# Fitting an antibody to the strands of a GIY-YIG nuclease

The surface this antibody covered was built mostly from β-strands, with a few loop and helix residues around them. It offered exposed backbone, a pair of neighbouring arginines, and patches of aliphatic and aromatic side chains. The target was a GIY-YIG nuclease family protein from Alcaligenes, and the binder was a 223-residue antibody Fv. Every structure and binding outcome here came from computation, not experiment.

Target sequence: MMVTYIYVYKLNNDCYYVGQTASPYKRYAQHEKGEGAVWTRLHGGAVLVECNRRVVKNKEEADAAENIKTLQLMQRYGWKNVRGGWFCNVDEVLTEKGLRHHKVFDLVSTPSKMQSAPPRL

Starting Fv: VH: QVQLQQSGAELVRPGTSVKISCKASGYTFTDYEMGWVKQRPGHGLEWIGDIDPLTGLTNYNEKFKGKATLTADTSSSTAYMQLSSLTSEDSAVYFCATGERGYDYWGQGTTLTVSS VL: DIQMTQSSSSFSVSLGDRTTITCKASEDIQGALAWFQQKPGNAPRLLISGASILQTGVPSRFSGSGSGKDYTLSITSLQTEDVATYYCQQSSSLVITFGGGTKLEIK

A model of the two together, with the target as the first chain:
């Protein structure tokens, strides 16, 4: 078993970034210095709004937790405004392609009152 | 508004078992791990373990293995802690806690008294 | 397990003064450090996560600092409502541990 942190930044333009780290303090400093993901540098103004500790069996489960959080935020804030996990390409066309490849595009584009919980990927 | 509502105080005999509940509302129950904490007078806060309601994976403090059993029921958004083979050492206040930044939200506490 | 040591079990401090509470980990916890405030009869309240991140609704007179094994909670301009017991907590390892607590009293 291993400990991981699933963290969420709120960015400018009501955009969000989801990531994971074993070292939340180091990762936060990297984003403040503009050393983080391309999405966070593109939008700027990163504010840490979640930092959730998870105990997982292995890296595959850590990645699954990151993907679940990413899909949840996509359902809540719109998939075009959220990046993270396997859906971290800044290009909307490539992100949509990834969502369709994993059969979750309908999930994140369904009206909120009819949404189901994201699957484990 | 996140709320964790715990079951009421318990007065029990040594050697019995008790099951304490923690009902969550105001957030998606499977989003965060649920932790359990013991507090005896003069002993501060003692972490018992946690459960991931999404996976059912549990993680225990070694001192509480065999004493505490953590479960979660996603259909009712309720976490449970069962304490077995109770002794006077188990008399304490027990808390559940969860949140997006660690233990942001706590239950009100459940007082357990083991009377011999 | 990672032991968390709060060297003082209690402090007496005057209103308006600055005070600090220290917490030492037995191993590097990489900033996975939280501070909790607890008043008698209540559940603990999260003040600070990630060593230095102040929680919403916590007065700005509270601050946290530190890295590695050594962490501090600072309260500037102490108020009467700050009388409480303060606990540090590490969440770096699989087993979460708390410090023994520091009770803050008014002279």
């Amino acid at each position: 078993m291993m400990v991981t942190y699933i963290y969420v930044y709120k960015l400018n333009n009501d955009c969000y970034y989801v990531g994971q780290t074993a070292s939340p303090y180091k990762r936060y400093a990297q984003h403040e210095k503009g050393e983080g993901a391309v999405w966070t540098r593109l939008h700027g103004g990163a504010v840490l709004v979640e930092c959730n500790r998870r105990v997982v069996k292995n890296k595959e489960e850590a990645d699954a937790a990151e993907n679940i959080k990413t899909l949840q935020l996509m359902q809540r804030y719109g998939w075009k405004n959220v990046r993270g996990g396997w859906f971290c390409n800044v290009d909307e066309v490539l992100t949509e392609k990834g969502l369709r490849h994993h059969k979750v595009f309908d999930l994140v584009s369904t009206p909120s009152k009819m949404q189901s919980a994201p699957p484990r990927l | 508004q996140v709320q964790l509502q715990q079951s009421g105080a318990e007065l029990v005999r040594p050697g019995t078992s008790v099951k304490i509940s923690c009902k969550a509302s105001g957030y998606t129950f499977t989003d965060y791990e649920m932790g359990w904490v013991k507090q005896r007078p003069g002993h501060g806060l003692e972490w018992i373990g946690d459960i991931d309601p999404l996976t059912g994976l549990t993680n225990y403090n070694e001192k509480f293995k065999g004493k505490a059993t953590l479960t979660a029921d996603t259909s009712s958004s309720t976490a449970y802690m069962q304490l077995s083979s109770l002794t006077s050492e188990d008399s304490a206040v027990y808390f559940c806690a969860t949140g997006e930044r660690g233990y942001d939200y706590w239950g009100q506490g459940t007082t357990l008294t083991v009377s011999s | 397990d990672i032991q968390m040591t709060q060297s003082s079990s209690s402090f007496s401090v005057s209103l308006g003064d600055r005070t600090t509470i220290t917490c030492k980990a037995s191993e590097d916890i990489q900033g996975a450090l939280a501070w909790f405030q607890q008043k008698p009869g209540n559940a603990p309240r999260l003040l600070i996560s990630g060593a230095s991140i102040l929680q919403t609704g916590v007065p700005s007179r509270f601050s946290g600092s530190g890295s590695g094994k050594d962490y501090t909670l600072s309260i500037t301009s102490l108020q009467t409502e700050d009388v409480a017991t303060y606990y540090c907590q590490q969440s770096s390892s699989l087993v979460i541990t708390f410090g023994g607590g520091t009770k803050l009293e008014i002279k």

Binder residues are marked VH or VL, and unmarked residues belong to the target. Numbering runs sequentially along each chain and follows no antibody scheme.

In the starting model, VH E33 and VH D50 formed salt bridges with R53, and VH D52 formed one with R54. CDR-H3 lay along V49 to N52, while VL L94 rested against M1, M2, V3 and V55. A script chose the substitutions, and each mutant was built from and compared with the reference, meaning the best design up to that point.

## VL V95T

Introducing VL V95T raised predicted binding. This CDR-L3 position only grazed R53, whether it held valine or the similarly shaped but more polar threonine. Elsewhere, VH N59 came to rest against M1. The benefit may have been indirect, since the local contacts did not explain it. This mutant became the reference.

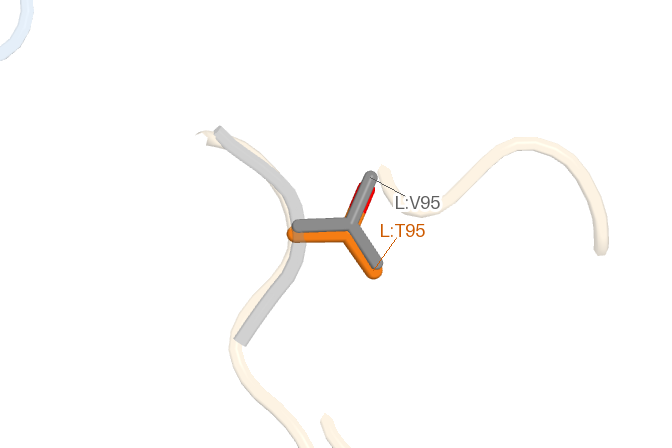
VL V95T, with the old side chain in gray and the new one in orange; target residues, blue in close-ups, were too distant to be drawn here. Throughout, dashed lines are the polar contacts of just the one model drawn; the text counts only contacts that most of the models share.

## VL G31I

For VL G31I, the computed call was far worse. The CDR-L1 glycine had lightly touched Y25, and with isoleucine the Fv could not be placed reliably on the target. That left no new contacts to inspect. One possibility is that a β-branched residue, bulky right beside the backbone, did not suit the shape of this loop. The glycine stayed.

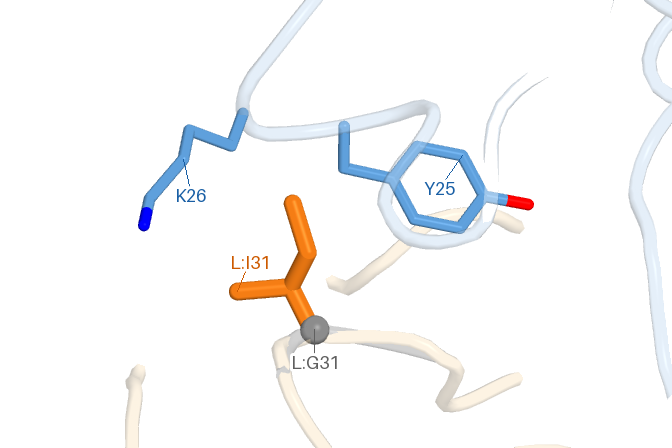
VL G31I laid onto the reference pose, beside target Y25 and K26.

## VH E33D

With VH E33D, the modelled binder appeared to hold the target less tightly. The CDR-H1 glutamate had lain against R54 and hydrogen-bonded to the backbone of V55. Aspartate exchanged those contacts for a salt bridge with R54. It has the same charge but is one methylene shorter, which suggests that reach mattered here. The substitution was dropped.

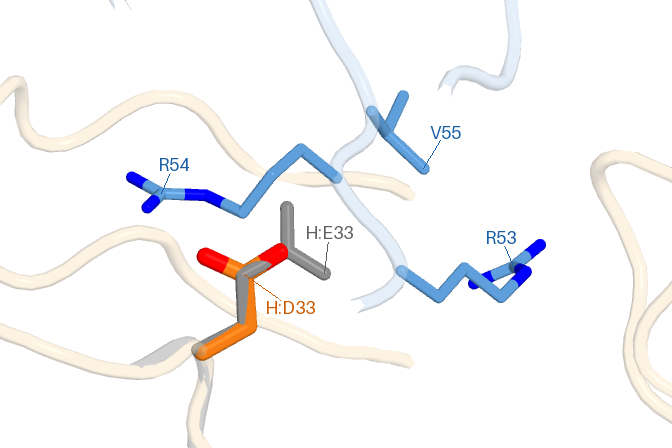
VH E33D with target R53, R54 and V55.

## VH T55K and VH L57K

Following VH T55K and VH L57K, the complex showed severely impaired binding in the prediction. In CDR-H2, VH T55 had brushed R120, and its replacement merely brushed I68. VH L57 had packed against M1, V56 and K57, whereas lysine there hydrogen-bonded to the V55 backbone.

The hydrogen bonds from VH E33 to that backbone and from VH D31 to Q72 disappeared, as did the contact between VH N59 and M1. Lost hydrophobic packing and added positive charge near a basic surface were both plausible causes, but neither substitution was tested alone. Neither was kept.

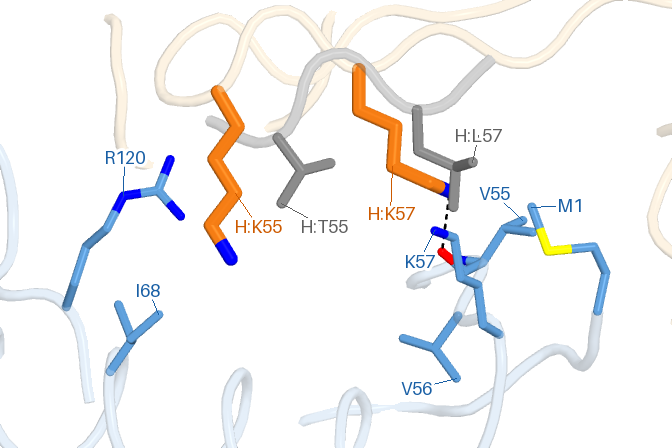
VH T55K and VH L57K with target M1, V55, V56, K57, I68 and R120.

## VL G31P and VL G50S

Judged against the reference, VL G31P with VL G50S greatly diminished predicted binding. Both glycines, in CDR-L1 and CDR-L2 respectively, had sat at the edge of Y25. The mutant adopted a different pose, with VL P31 against L71, and VL S50 hydrogen-bonding to D106 and touching L107.

These new contacts belonged to a poorer arrangement overall. Restricting the backbone at either glycine could have disfavoured the original pose, though the two effects could not be separated. The reference stood.

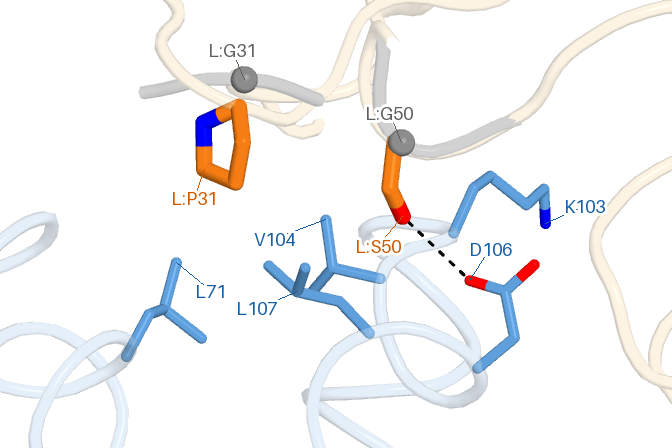
VL G31P and VL G50S, with the old binder laid onto the new pose, near target L71, K103, V104, D106 and L107.

## VH T30V

Introducing VH T30V left predicted binding essentially intact. Threonine and valine both made only glancing contact with R54 and A117, so the hydroxyl at this CDR-H1 position seemed to contribute little. The reference kept its threonine.

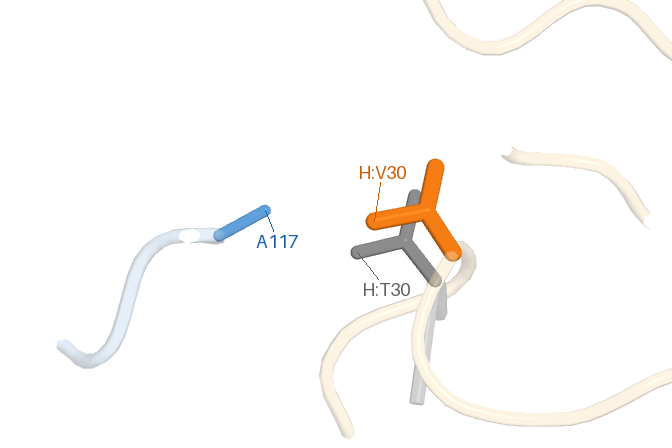
VH T30V beside target A117.

## VL A32I

The computed call on VL A32I was better. Alanine at this CDR-L1 position had scarcely reached Y5 and Y25, while isoleucine packed against both and against P24. Tyrosine and proline rings offer broad nonpolar surfaces, and the larger side chain probably filled space that a methyl group had left open. The substitution joined VL V95T in the reference.

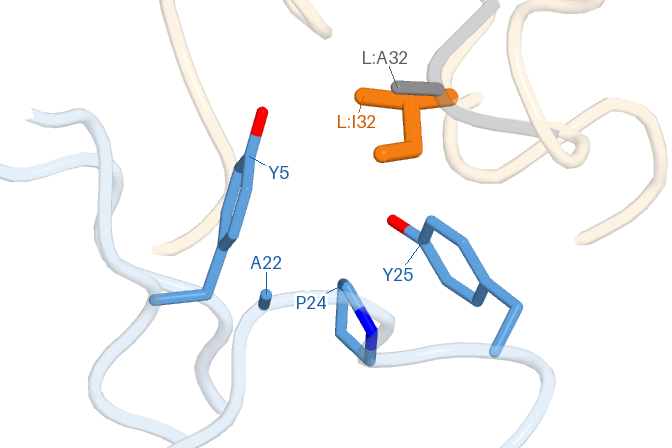
VL A32I with target Y5, A22, P24 and Y25.

## VH N59Y and VL S91T

With VH N59Y and VL S91T, the binder was predicted to bind much less tightly. In CDR-H2, tyrosine kept the asparagine's contact with V55 and added M1. In CDR-L3, threonine preserved the serine's backbone hydrogen bonds to Y5 and R53 and also pressed against R53.

Elsewhere, however, VH E33 lost its salt bridge to R53, VH Y32 its hydrogen bond to E50, and VH L57 its packing against V55. Extra bulk at one or both sites may have displaced neighbours that were already well placed. The pair was discarded.

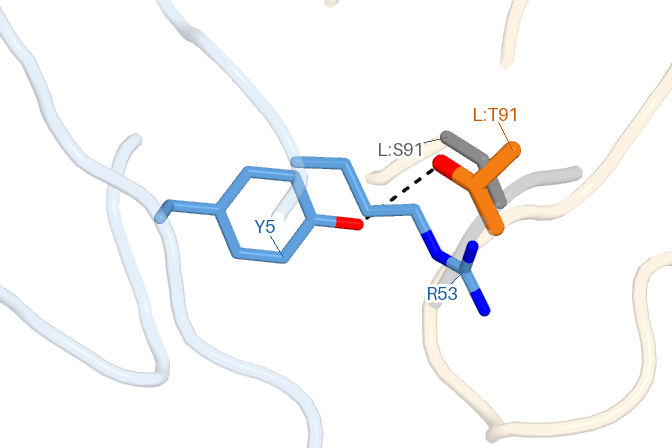
VL S91T with target Y5 and R53.

## VL I32H and VL L94Y

Following VL I32H and VL L94Y, modelled binding was badly impaired. VL I32 had covered Y5, P24 and Y25. VL L94 had nestled among M1, M2, V3 and V55, with its backbone hydrogen-bonded to R53.

No trustworthy pose emerged for the mutant. Both aliphatic side chains had given way to more polar, rigid rings that may have fitted these patches poorly, although either substitution could have been responsible. Neither was carried forward.

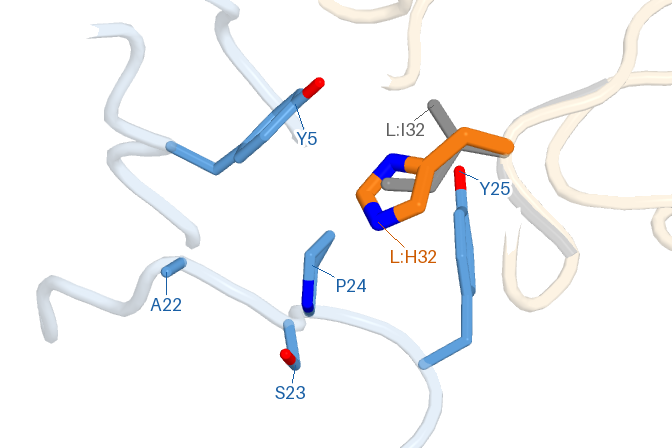
VL I32H laid onto the reference pose, with target Y5, A22, S23, P24 and Y25.

## VH Y32R

Compared with the reference, VH Y32R conferred weaker predicted binding. The CDR-H1 tyrosine had hydrogen-bonded to E50 and leaned on N52. Arginine only skimmed N52 and R54, and formed no salt bridge with E50.

VH E33 gained packing against R53, but the backbone of VH E100 lost its hydrogen bond to N52. The flat ring probably fitted this strand better than a flexible, charged chain did. Tyrosine was retained.

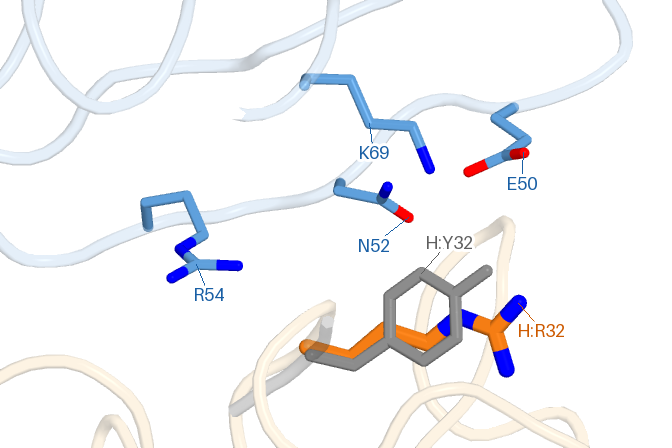
VH Y32R with target E50, N52, R54 and K69.

## VH D52I

Introducing VH D52I sharply lowered predicted binding. The CDR-H2 aspartate had formed a salt bridge with R54, while isoleucine lay against V55 in a shifted pose. VH E33 moved its packing from R54 to V55, and VH Y32 lost its hold on E50 and N52. VH E100 gained a salt bridge with K69 but also came close to the like-charged E50.

The original charge pair therefore seemed to help position the whole heavy chain along the strand. The aspartate stayed.

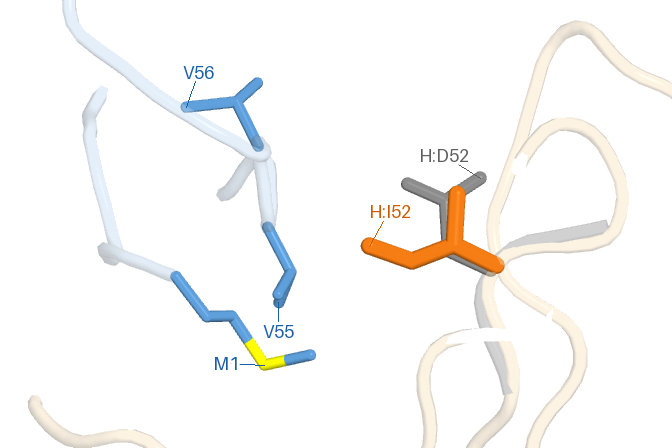
VH D52I, with the old binder laid onto the new pose, near target M1, V55 and V56.

## VH G26I

For VH G26I, the predicted call was no real difference. This CDR-H1 glycine had no consistent contact with the target, and isoleucine just reached Q115. The hydrogen bond from VH Y32 to E50 was lost without evident cost, hinting that the tyrosine's value lay more in its ring than in its hydroxyl. The reference was unchanged.

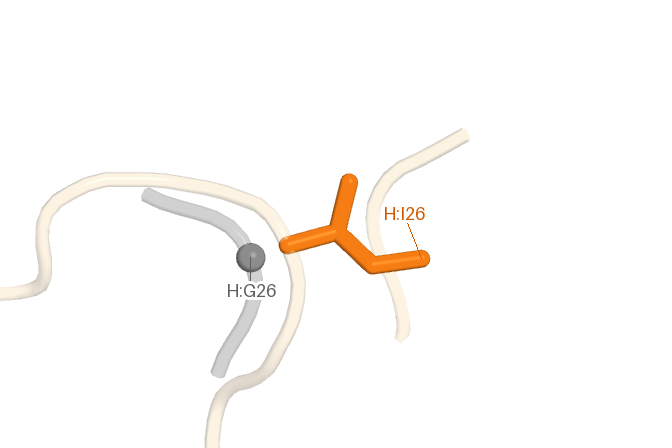
VH G26I, with no target residue near enough to be drawn.

## VL I96V

With VL I96V, the modelled binder appeared to hold the target about as tightly. The CDR-L3 isoleucine had packed against R53, and the smaller valine hardly met it. That packing seemed dispensable, perhaps because R53 was held mainly by polar partners. Isoleucine remained in the reference.

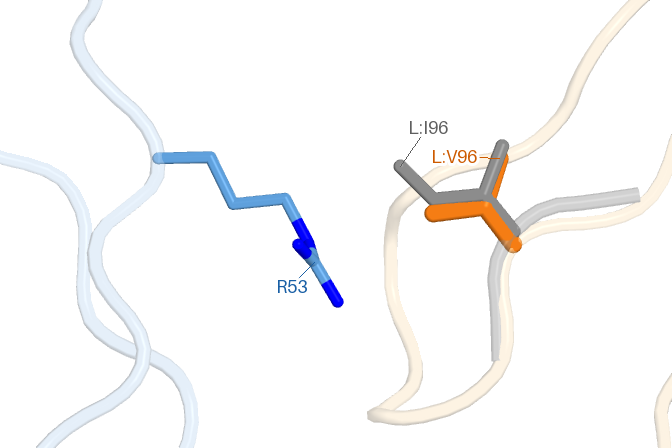
VL I96V beside target R53.

## VH R101M and VL G31K

Following VH R101M and VL G31K, the complex showed improved binding in the prediction. In CDR-H3, arginine had hydrogen-bonded to the backbones of L48 and V49 and rested on V49. Methionine instead lay across L48, E50 and C51, a role suited to its flexible, nonpolar chain. In CDR-L1, lysine turned the glycine's faint touch on Y25 into real packing, plausibly through its long hydrocarbon stem.

Either substitution, or both, could have supplied the gain. The fit of lysine also suggested that the earlier trouble at VL position 31 involved branching or backbone restriction more than size. Both substitutions were kept.

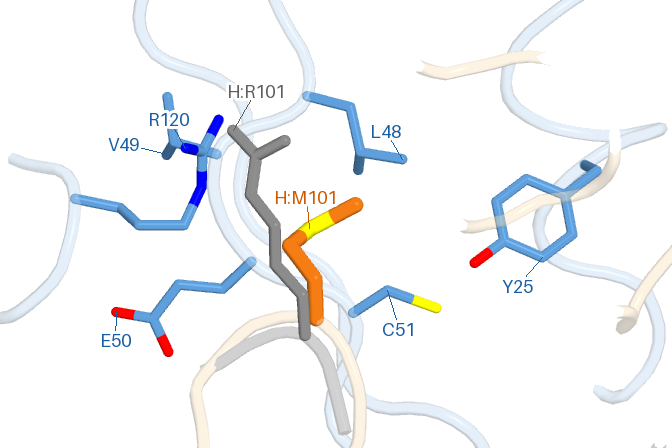
VH R101M, in a view showing target Y25, L48, V49, E50, C51 and R120.

## The resulting Fv

The best design combined VL V95T, VL A32I, VL G31K and VH R101M. Its predicted binding was far better than that of the starting Fv, and its interface was modelled with confidence.

Final Fv: VH: QVQLQQSGAELVRPGTSVKISCKASGYTFTDYEMGWVKQRPGHGLEWIGDIDPLTGLTNYNEKFKGKATLTADTSSSTAYMQLSSLTSEDSAVYFCATGEMGYDYWGQGTTLTVSS VL: DIQMTQSSSSFSVSLGDRTTITCKASEDIQKILAWFQQKPGNAPRLLISGASILQTGVPSRFSGSGSGKDYTLSITSLQTEDVATYYCQQSSSLTITFGGGTKLEIK

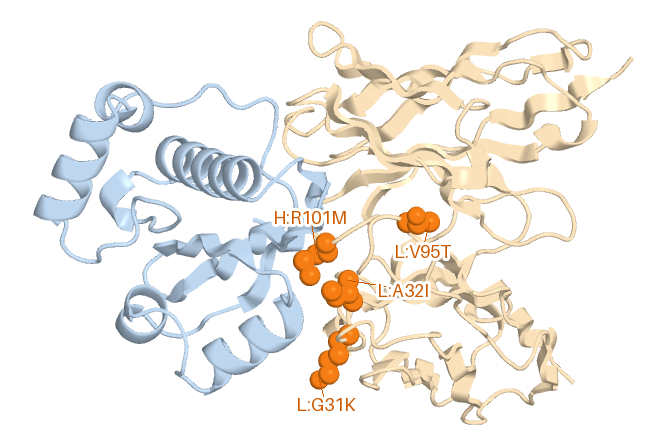
The whole final complex, with the target in pale blue, the binder in pale orange and the side chains that differ from the start as orange spheres.

## What this target wants from a binder

The predictions favoured acidic side chains facing the two central arginines: VH E33 and VH D50 for R53, and VH D52 for R54. Glutamate suited VH position 33 better than the shorter aspartate. Backbone hydrogen bonds surrounded this core, running from CDR-H1 to R54, from CDR-H3 to C51 and N52, and from CDR-L3 to Y5 and R53.

Around the core, the models favoured close packing. VH L57 and VL L94 supplied aliphatic contacts near M1 and V55, VL I32 covered Y5, P24 and Y25, and VH Y32 set an aromatic ring against N52. The long, unbranched side chains of VH M101 and VL K31 were favoured as a pair, and threonine was preferred at VL position 95 for reasons that remained unclear.

The predictions argued against replacing the acid at VH position 52 with a hydrophobe, putting arginine at VH position 32, or putting isoleucine at VL position 31. Paired substitutions gave less specific warnings against lysines in CDR-H2, proline and serine at VL positions 31 and 50, extra bulk at VH 59 and VL 91, and polar rings at VL 32 and VL 94. The substitutions tried at VH 26, VH 30 and VL 96 made little difference. Overall, the predictions favoured added packing that left the pose and the charge pairs with R53 and R54 in place.